Substitutions in a minibinder against a DUF1934 protein

The target was a DUF1934 domain-containing protein from Bacillota.

Target sequence: MEDKEFLLTIVGTQADEEEKDEVELFTTGNFYRTDHSWCIAYDESEATGFEGNRTVVELEDDLGRVTMNRLGNTASQLIIEKGVRHQCTYNTGYGSMIIGVSGDYIHSSLTEKGGELSFGYSLDVNTSLVSENTVTITVRQPEN

Starting minibinder sequence: MRREFRLLRRRELPDGIRELTARPGNRPRFIFFLPPDVTVTFSDDGRRFTISGDAVFVSAFFVGPYEAN

A model of the two together, with the target as the first chain:
């Protein structure tokens, strides 16, 4: 099914009032087409804190939505949609904790040859702003 | 397995949620959101902590559950 792997450079930033951090990950993964989207899939490593999990990033063709799905032991889903606050609910022993994800932008140059996907979003906990985040994924063809 | 984190910042949020920021090793910071019933054990000097229980964890790439074990 996924016979060819693409080279991925994934850069994430996270900033608040006091600090800004940047993380860079070099890995291989799958880059493929659905009827309505591009998908970028890769395995997590210890460097990200989610070793054993697989992440699938899906960009809808109208650039209206990016979905980040984390599959495995620590499953989660982030929905990034410009100008929209999506809620992620996490059940705890105390009750539910609500994380708001407010999309800022989505930019893409992805084609069947690869390219770049970049998106930004802010996070809140029960509507208290926590951070502003960006993710940039560069997809490069493997050499023949 | 319980991982010990170096505390960078501690804040109190509404609804009794604690925010603890850490830097695991040489990696970018993690931000933990801990509901009131999650136990946090601080070192004697208050510079490090461990989490016992389920929390939410945020990094530059990810938002999701954190399970201490």
């Amino acid at each position: 099914m996924e016979d060819k792997e693409f080279l991925l450079t994934i850069v994430g930033t996270q900033a608040d009032e006091e600090e800004k951090d940047e993380v860079e990950l070099f890995t291989t993964g799958n880059f493929y087409r659905t009827d309505h989207s591009w998908c970028i899939a890769y395995d997590e490593s210890e460097a990200t804190g989610f070793e054993g999990n697989r992440t699938v990033v899906e960009l809808e063709d109208d650039l209206g939505r990016v979905t980040m799905n984390r599959l495995g032991n620590t499953a989660s889903q982030l929905i990034i949609e410009k100008g929209v606050r999506h809620q992620c609910t996490y059940n705890t022993g105390y009750g539910s904790m609500i994380i708001g994800v407010s999309g800022d932008y989505i930019h893409s140059s992805l084609t069947e040859k690869g390219g770049e996907l970049s998106f930004g979003y802010s996070l809140d906990v029960n509507t208290s702003l926590v951070s502003e985040n960006t993710v940039t994924i560069t997809v490069r063809q493997p050499e023949n | 397995m319980r991982r010990e984190f170096r505390l960078l910042r501690r804040r109190e949020l509404p609804d009794g949620i604690r925010e603890l920021t850490a830097r695991p090793g040489n990696r970018p910071r993690f931000i933990f959101f801990l509901p009131p019933d999650v136990t946090v054990t601080f070192s004697d000097d208050g510079r490090r902590f461990t989490i016992s229980g389920d929390a939410v964890f945020v990094s530059a790439f990810f938002v999701g559950p954190y399970e201490a074990n």

All structures and binding effects described here were predicted by computation, and none was measured.

The first step made the substitution F62L in the binder's last strand, where the phenylalanine lay against target F50, R70, T74 and S76. It was predicted to be neutral, so the starting design remained the baseline, the design to beat. Leucine still reached target F50 and R70, which suggested that a smaller hydrophobic side chain could cover the useful part of this patch.

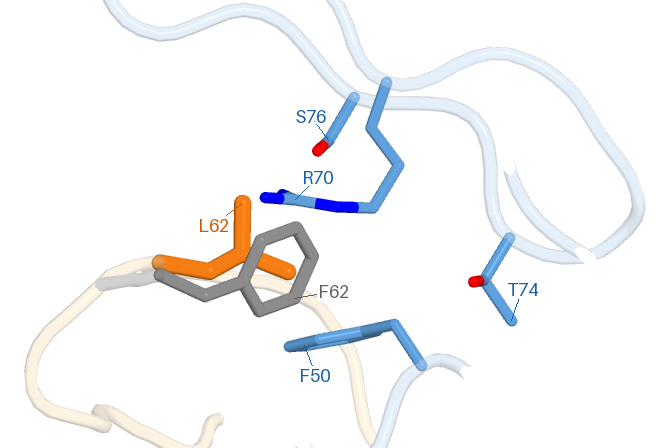
Binder F62L with target F50, R70, T74 and S76; in close-ups, the old side chain is gray, the new one orange and the target's residues blue. The close-ups each come from a single predicted structure, whose polar contacts are dashed; some don't hold up in repeat predictions, and the text doesn't count them.

Next came F30L in the binder's third strand, replacing a ring that rested on target G49. Predicted affinity hardly moved, and the substitution was set aside. Leucine only grazed target F50, so the ring's contact probably contributed little.

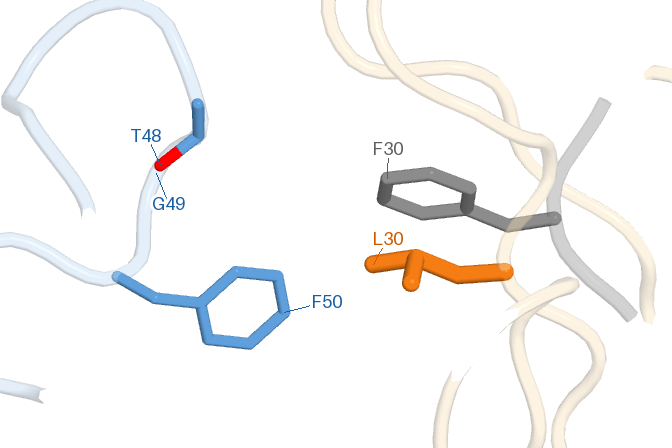
Binder F30L beside target T48, G49 and F50.

One position along, I31Q replaced an isoleucine that only brushed target Q14 and V130. The predicted effect was positive, and this became the baseline. The glutamine formed a hydrogen bond with target Q14, whose amide likely suited a polar partner better than a hydrocarbon. Elsewhere, binder R11 gained a salt bridge with target E17.

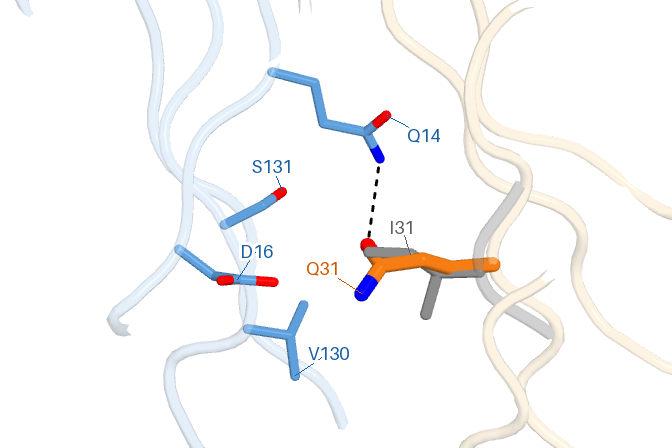
Binder I31Q among target Q14, D16, V130 and S131.

V63I enlarged a last-strand valine that sat against target L78 and L123. No real change in affinity was expected, and the baseline stayed. Isoleucine touched the same two leucines, apparently fitting without adding anything useful.

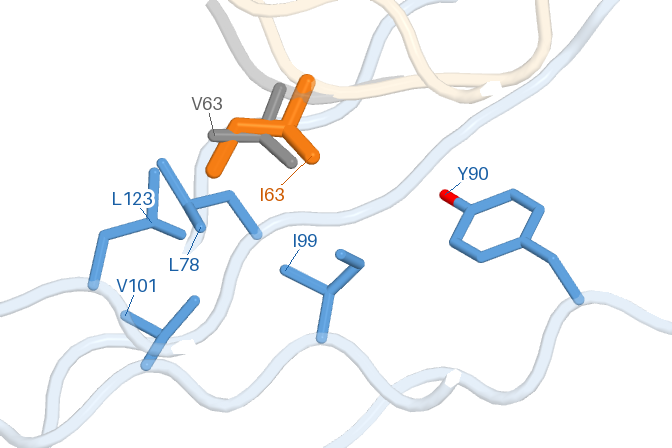
Binder V63I with target L78, Y90, I99 and L123.

The fifth step combined R9I, F33Y and A60N. Binder R9 had paired with target D16 and E18, F33 had touched target V125 and V130, and the loop residue A60 had met target G12 while its backbone bonded to Q14. Together they were predicted to be neutral and were not kept. Isoleucine lost both salt bridges, but binder R10 took them over, possibly masking a cost. Tyrosine kept the ring's contacts and added target M97, while asparagine hydrogen-bonded to the backbone of target G12.

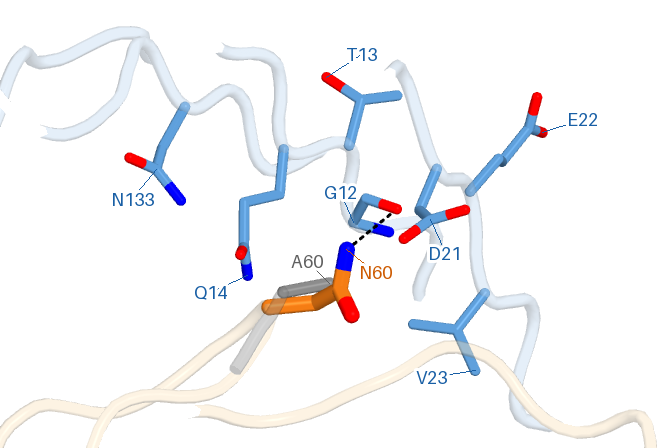
Binder A60N near target G12, T13, Q14 and V23.

P35L changed a loop proline that leaned on target M97. Predicted affinity stayed about level, leaving the baseline in place. Leucine spread across target Y94, G95, S96 and M97, but the loss of hydrogen bonds from binder D15 to target N126 and from binder A60 to target Q14 may have offset the extra packing.

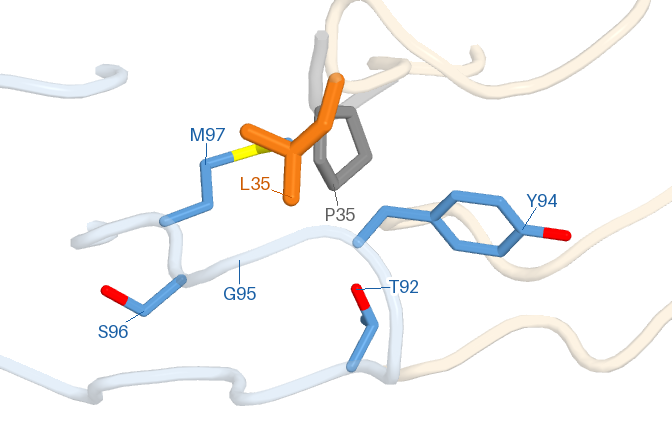
Binder P35L alongside target Y94, G95, S96 and M97.

R11Q and L34S then went in together. In the binder's first strand, R11 had formed the salt bridge with target E17, and in the third, L34 had scarcely reached target M97. The pair was predicted to be deleterious and was dropped. No reliable bound arrangement emerged, so there were no new contacts to read. Losing the charge pair could have mattered, as could weakening the binder's sheet with a small polar residue.

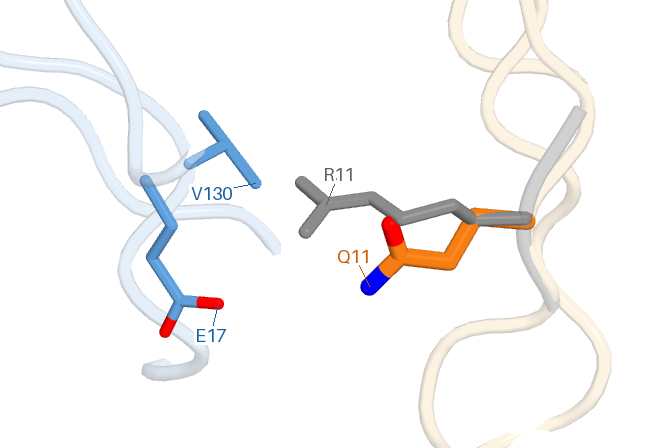
Binder R11Q with target E17 and V130.

A60I put a branched side chain in place of the alanine that touched target G12 and bonded through its backbone to Q14. The predicted effect was negligible, and alanine stayed. Isoleucine contacted target G12, T13, Q14 and V23, so there seemed to be room here, though bulk alone brought no evident reward.

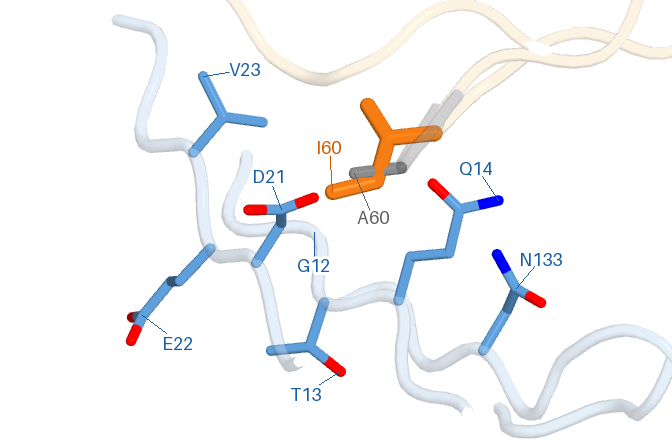
Binder A60I against target G12, T13, Q14 and V23.

The ninth step introduced L13F, D15Y and F62R. Binder L13 had lightly touched target V125 and V130, D15 had hydrogen-bonded to target N126, and F62 had covered target F50, R70 and S76. Predicted affinity was far lower, and the set was discarded. The binder could not be placed with confidence. An arginine beside target R70 might have been repelled, but the lost aspartate bond or the two bulky new rings could also have been responsible.

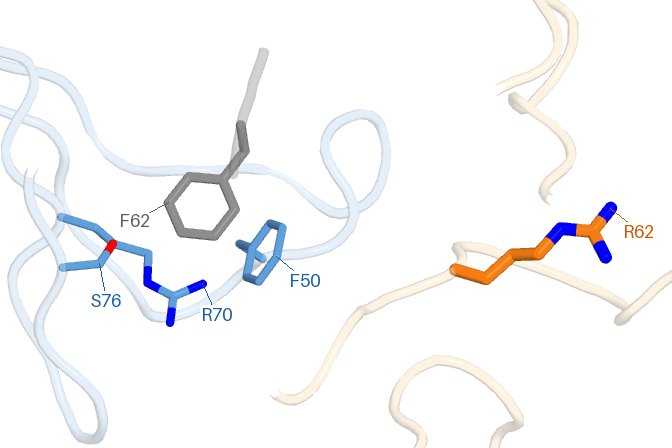
Binder F62R, overlaid on the earlier design's pose, with target F50, R70 and S76.

G64D added a side chain to the last strand, where glycine had made only glancing contact with target S76 and Y90. This was expected to enhance affinity, and it joined I31Q in the baseline. Aspartate formed a salt bridge with target R70 and a hydrogen bond with S76. The likely reason for the gain was that one short carboxylate could satisfy both a positive charge and a hydroxyl from a nearly unused position.

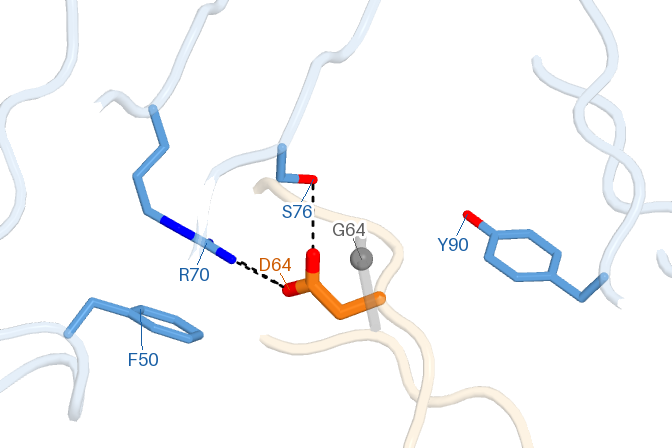
Binder G64D with target F50, R70, S76 and Y90.

D37T and D64L replaced two binder aspartates, the first in a loop against target Y94 and the second bonded to target R70 and S76. The predicted effect was negative, so neither was kept. Threonine still touched target Y94, while leucine lay against target F50, R70 and S76 without the polar bonds. Given the previous step, D64L was the likelier cause, although it was not tested alone.

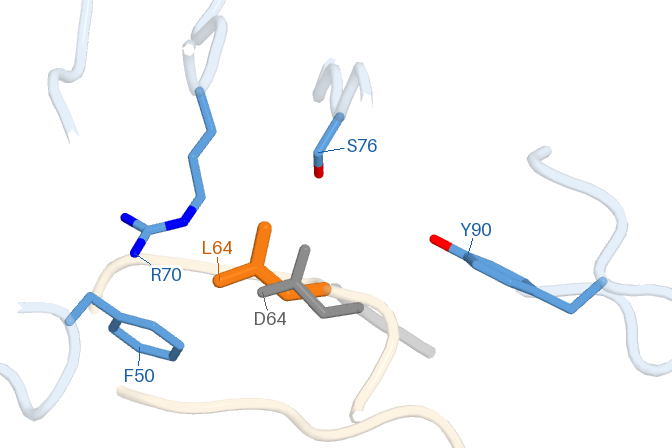
Binder D64L with target F50, R70, S76 and Y90.

Three hydrophobic swaps followed: I17L, F33M and F62L. Binder I17, in the second strand, and F33 had shared target M97 and V125, with the ring also reaching target V130. Binder F62 by now lay against target T55, M68, N69, R70 and S76. The combination was expected to reduce affinity sharply and was rejected. It gave no trustworthy model of the complex. Reshaping two side chains on one patch may have spoiled their fit, and F62L, though tolerated earlier, now removed a ring with different neighbours.

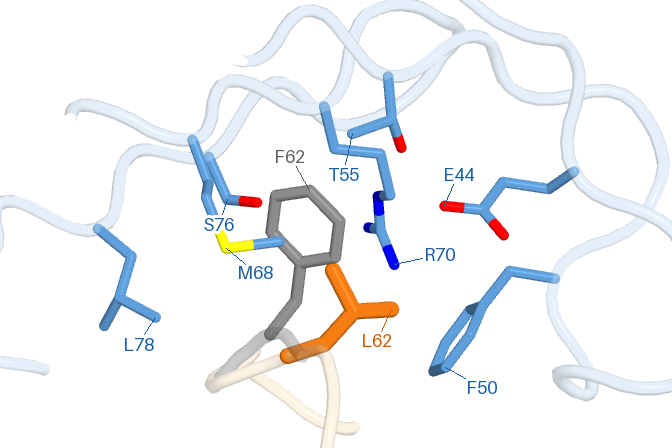
Binder F62L among target F50, T55, M68, R70 and S76.

The thirteenth step altered two binder loops with D37L and A60P. D37 had rested on target Y94, while A60 in this baseline only skimmed target Q14 and Y121. Predicted affinity was much higher, and both were carried forward. L37 packed against target Y94 and formed a backbone-to-backbone hydrogen bond with it. P60 settled onto target G12, T13 and Q14, with a backbone hydrogen bond to Y121. Leucine plausibly suited the aromatic ring better than a carboxylate had, and proline may have fixed its loop in a shape that asparagine and isoleucine could not. Their separate contributions remained unknown.

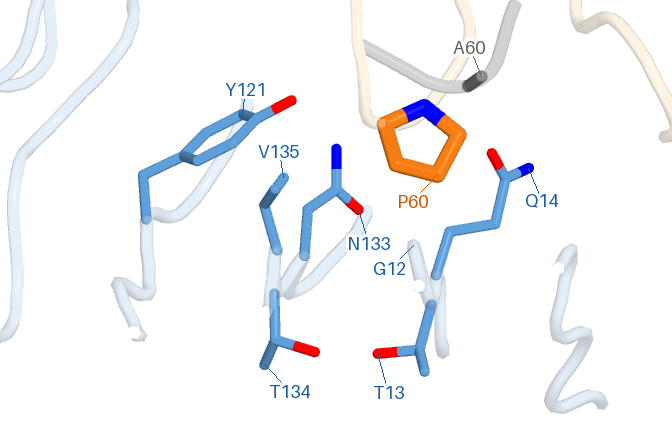
Binder A60P with target G12, T13, Q14 and Y121.

P28A was then paired with V63I. The binder's loop proline had contacted target V23, and the valine now sat on target I99. The predicted effect was strongly negative, and the baseline held. No dependable binding geometry was found. Since V63I had been neutral earlier, suspicion fell on P28A, which may have loosened the loop leading into the third strand.

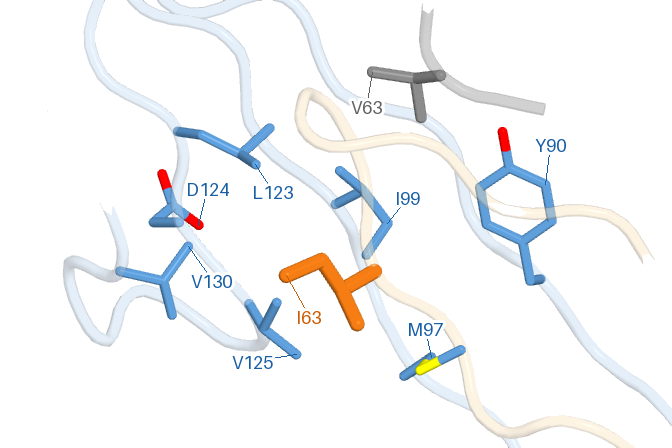
Binder V63I, superimposed on the earlier design's pose, near target Y90, M97, I99 and L123.

Another step combined P28A with S59N, changing the proline on target V23 and a sixth-strand serine in faint contact with target Q14, Y121 and N133. This pair was predicted to be highly deleterious and was left behind. Again the binder's placement was uncertain. P28A was common to both steps, but a larger residue just before binder P60 could have done harm of its own.

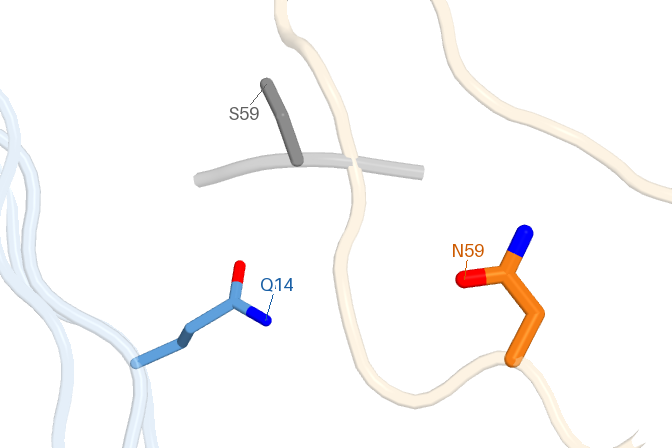
Binder S59N, laid over the earlier design's pose, beside target Q14.

P35L, S59N and V63I were tried as a group. Binder P35 had covered target Y94, G95 and M97, S59 had grazed target Q14, Y121 and N133, and V63 had touched target I99. Predicted affinity was far lower, and none was retained. Leucine kept only target M97, asparagine brushed target Q14 and Y90, and isoleucine ended up loosely near target V23, A47, T48 and F50. Binder L37 also lost its backbone bond to target Y94, so the binder appeared to have shifted. S59N was a reasonable suspect, as the other two had each been neutral, albeit on an older baseline.

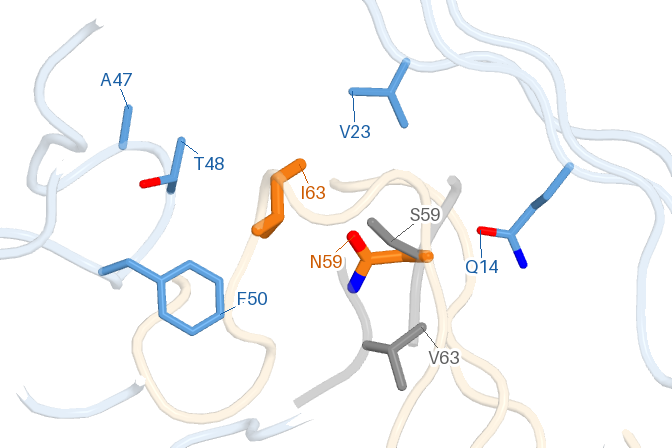
Binder V63I and S59N, with the old binder laid onto the new pose, near target Q14, V23, A47, T48 and F50.

P65L replaced a last-strand proline that lay against target Y90. On its own it was expected to reduce affinity greatly, so the proline stayed. Leucine still touched target Y90, and the local contact did not explain the result. Losses elsewhere, including binder R11 with target D16 and binder P60 with target T13, hinted that the proline's backbone shape helped position the wider interface.

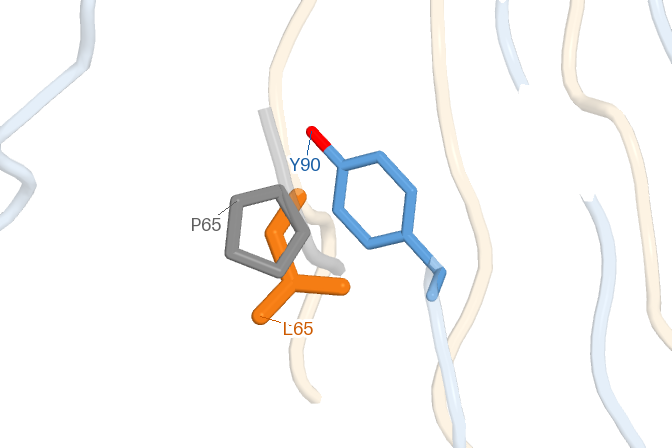
Binder P65L next to target Y90.

The eighteenth step brought together P24E, D54P and V63I. In the binder's loops, P24 had no lasting target contact and D54 had touched target T92 and Y94, while in the last strand V63 had met target I99. The set was predicted to be beneficial and became the baseline. Glutamate found no steady partner, proline kept the aspartate's contacts, and isoleucine reached target L78 as well as I99. Fuller hydrophobic packing or a stiffer, uncharged loop beside target Y94 could have helped, but no single substitution could be credited.

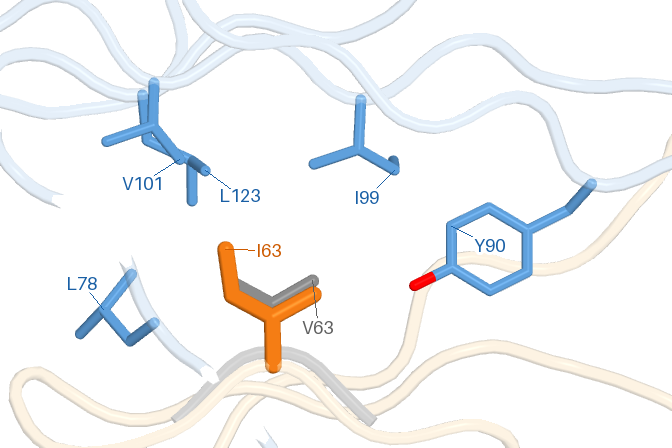
Binder V63I surrounded by target L78, Y90, I99, V101 and L123.

That design was the best overall, with predicted affinity far higher than at the start and a confidently modelled interface. It carried P24E, I31Q, D37L, D54P, A60P, V63I and G64D.

Final minibinder sequence: MRREFRLLRRRELPDGIRELTAREGNRPRFQFFLPPLVTVTFSDDGRRFTISGPAVFVSPFFIDPYEAN

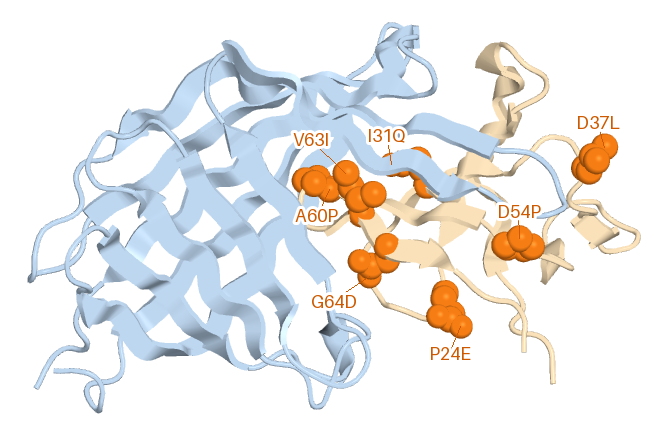
The whole final complex, with the target pale blue, the binder pale orange and side chains that differ from the start as orange spheres.

For this target, the predictions most clearly favored matching its polar groups from underused binder positions: glutamine at 31 for target Q14, and aspartate at 64 for target R70 and S76. Each helped as a single substitution. They also favored leucine at 37 against target Y94 together with proline at 60 on the target strand around G12 and, as part of a group, proline at 54 and isoleucine at 63.

The favored designs kept a broad hydrophobic base, with binder I17 and F33 over target M97 and V125, binder F61 on the target sheet around I10 and V23, binder F62 near target F50, and a branched side chain at 63 facing target L78 or I99. Binder arginines 9, 11 and 29 faced the target's acidic stretch from D16 to D21, although a neighbour could stand in for R9.

The predictions argued against leucine at binder position 65 and, less certainly because the evidence came from combinations, against alanine at 28, asparagine at 59, arginine at 62, leucine at 64 and reshaping 17 and 33 together. Extra hydrophobic bulk alone at 35, 60 or 63 brought no predicted gain, so the better prospects lay in complementary polar bonds and a well-held backbone.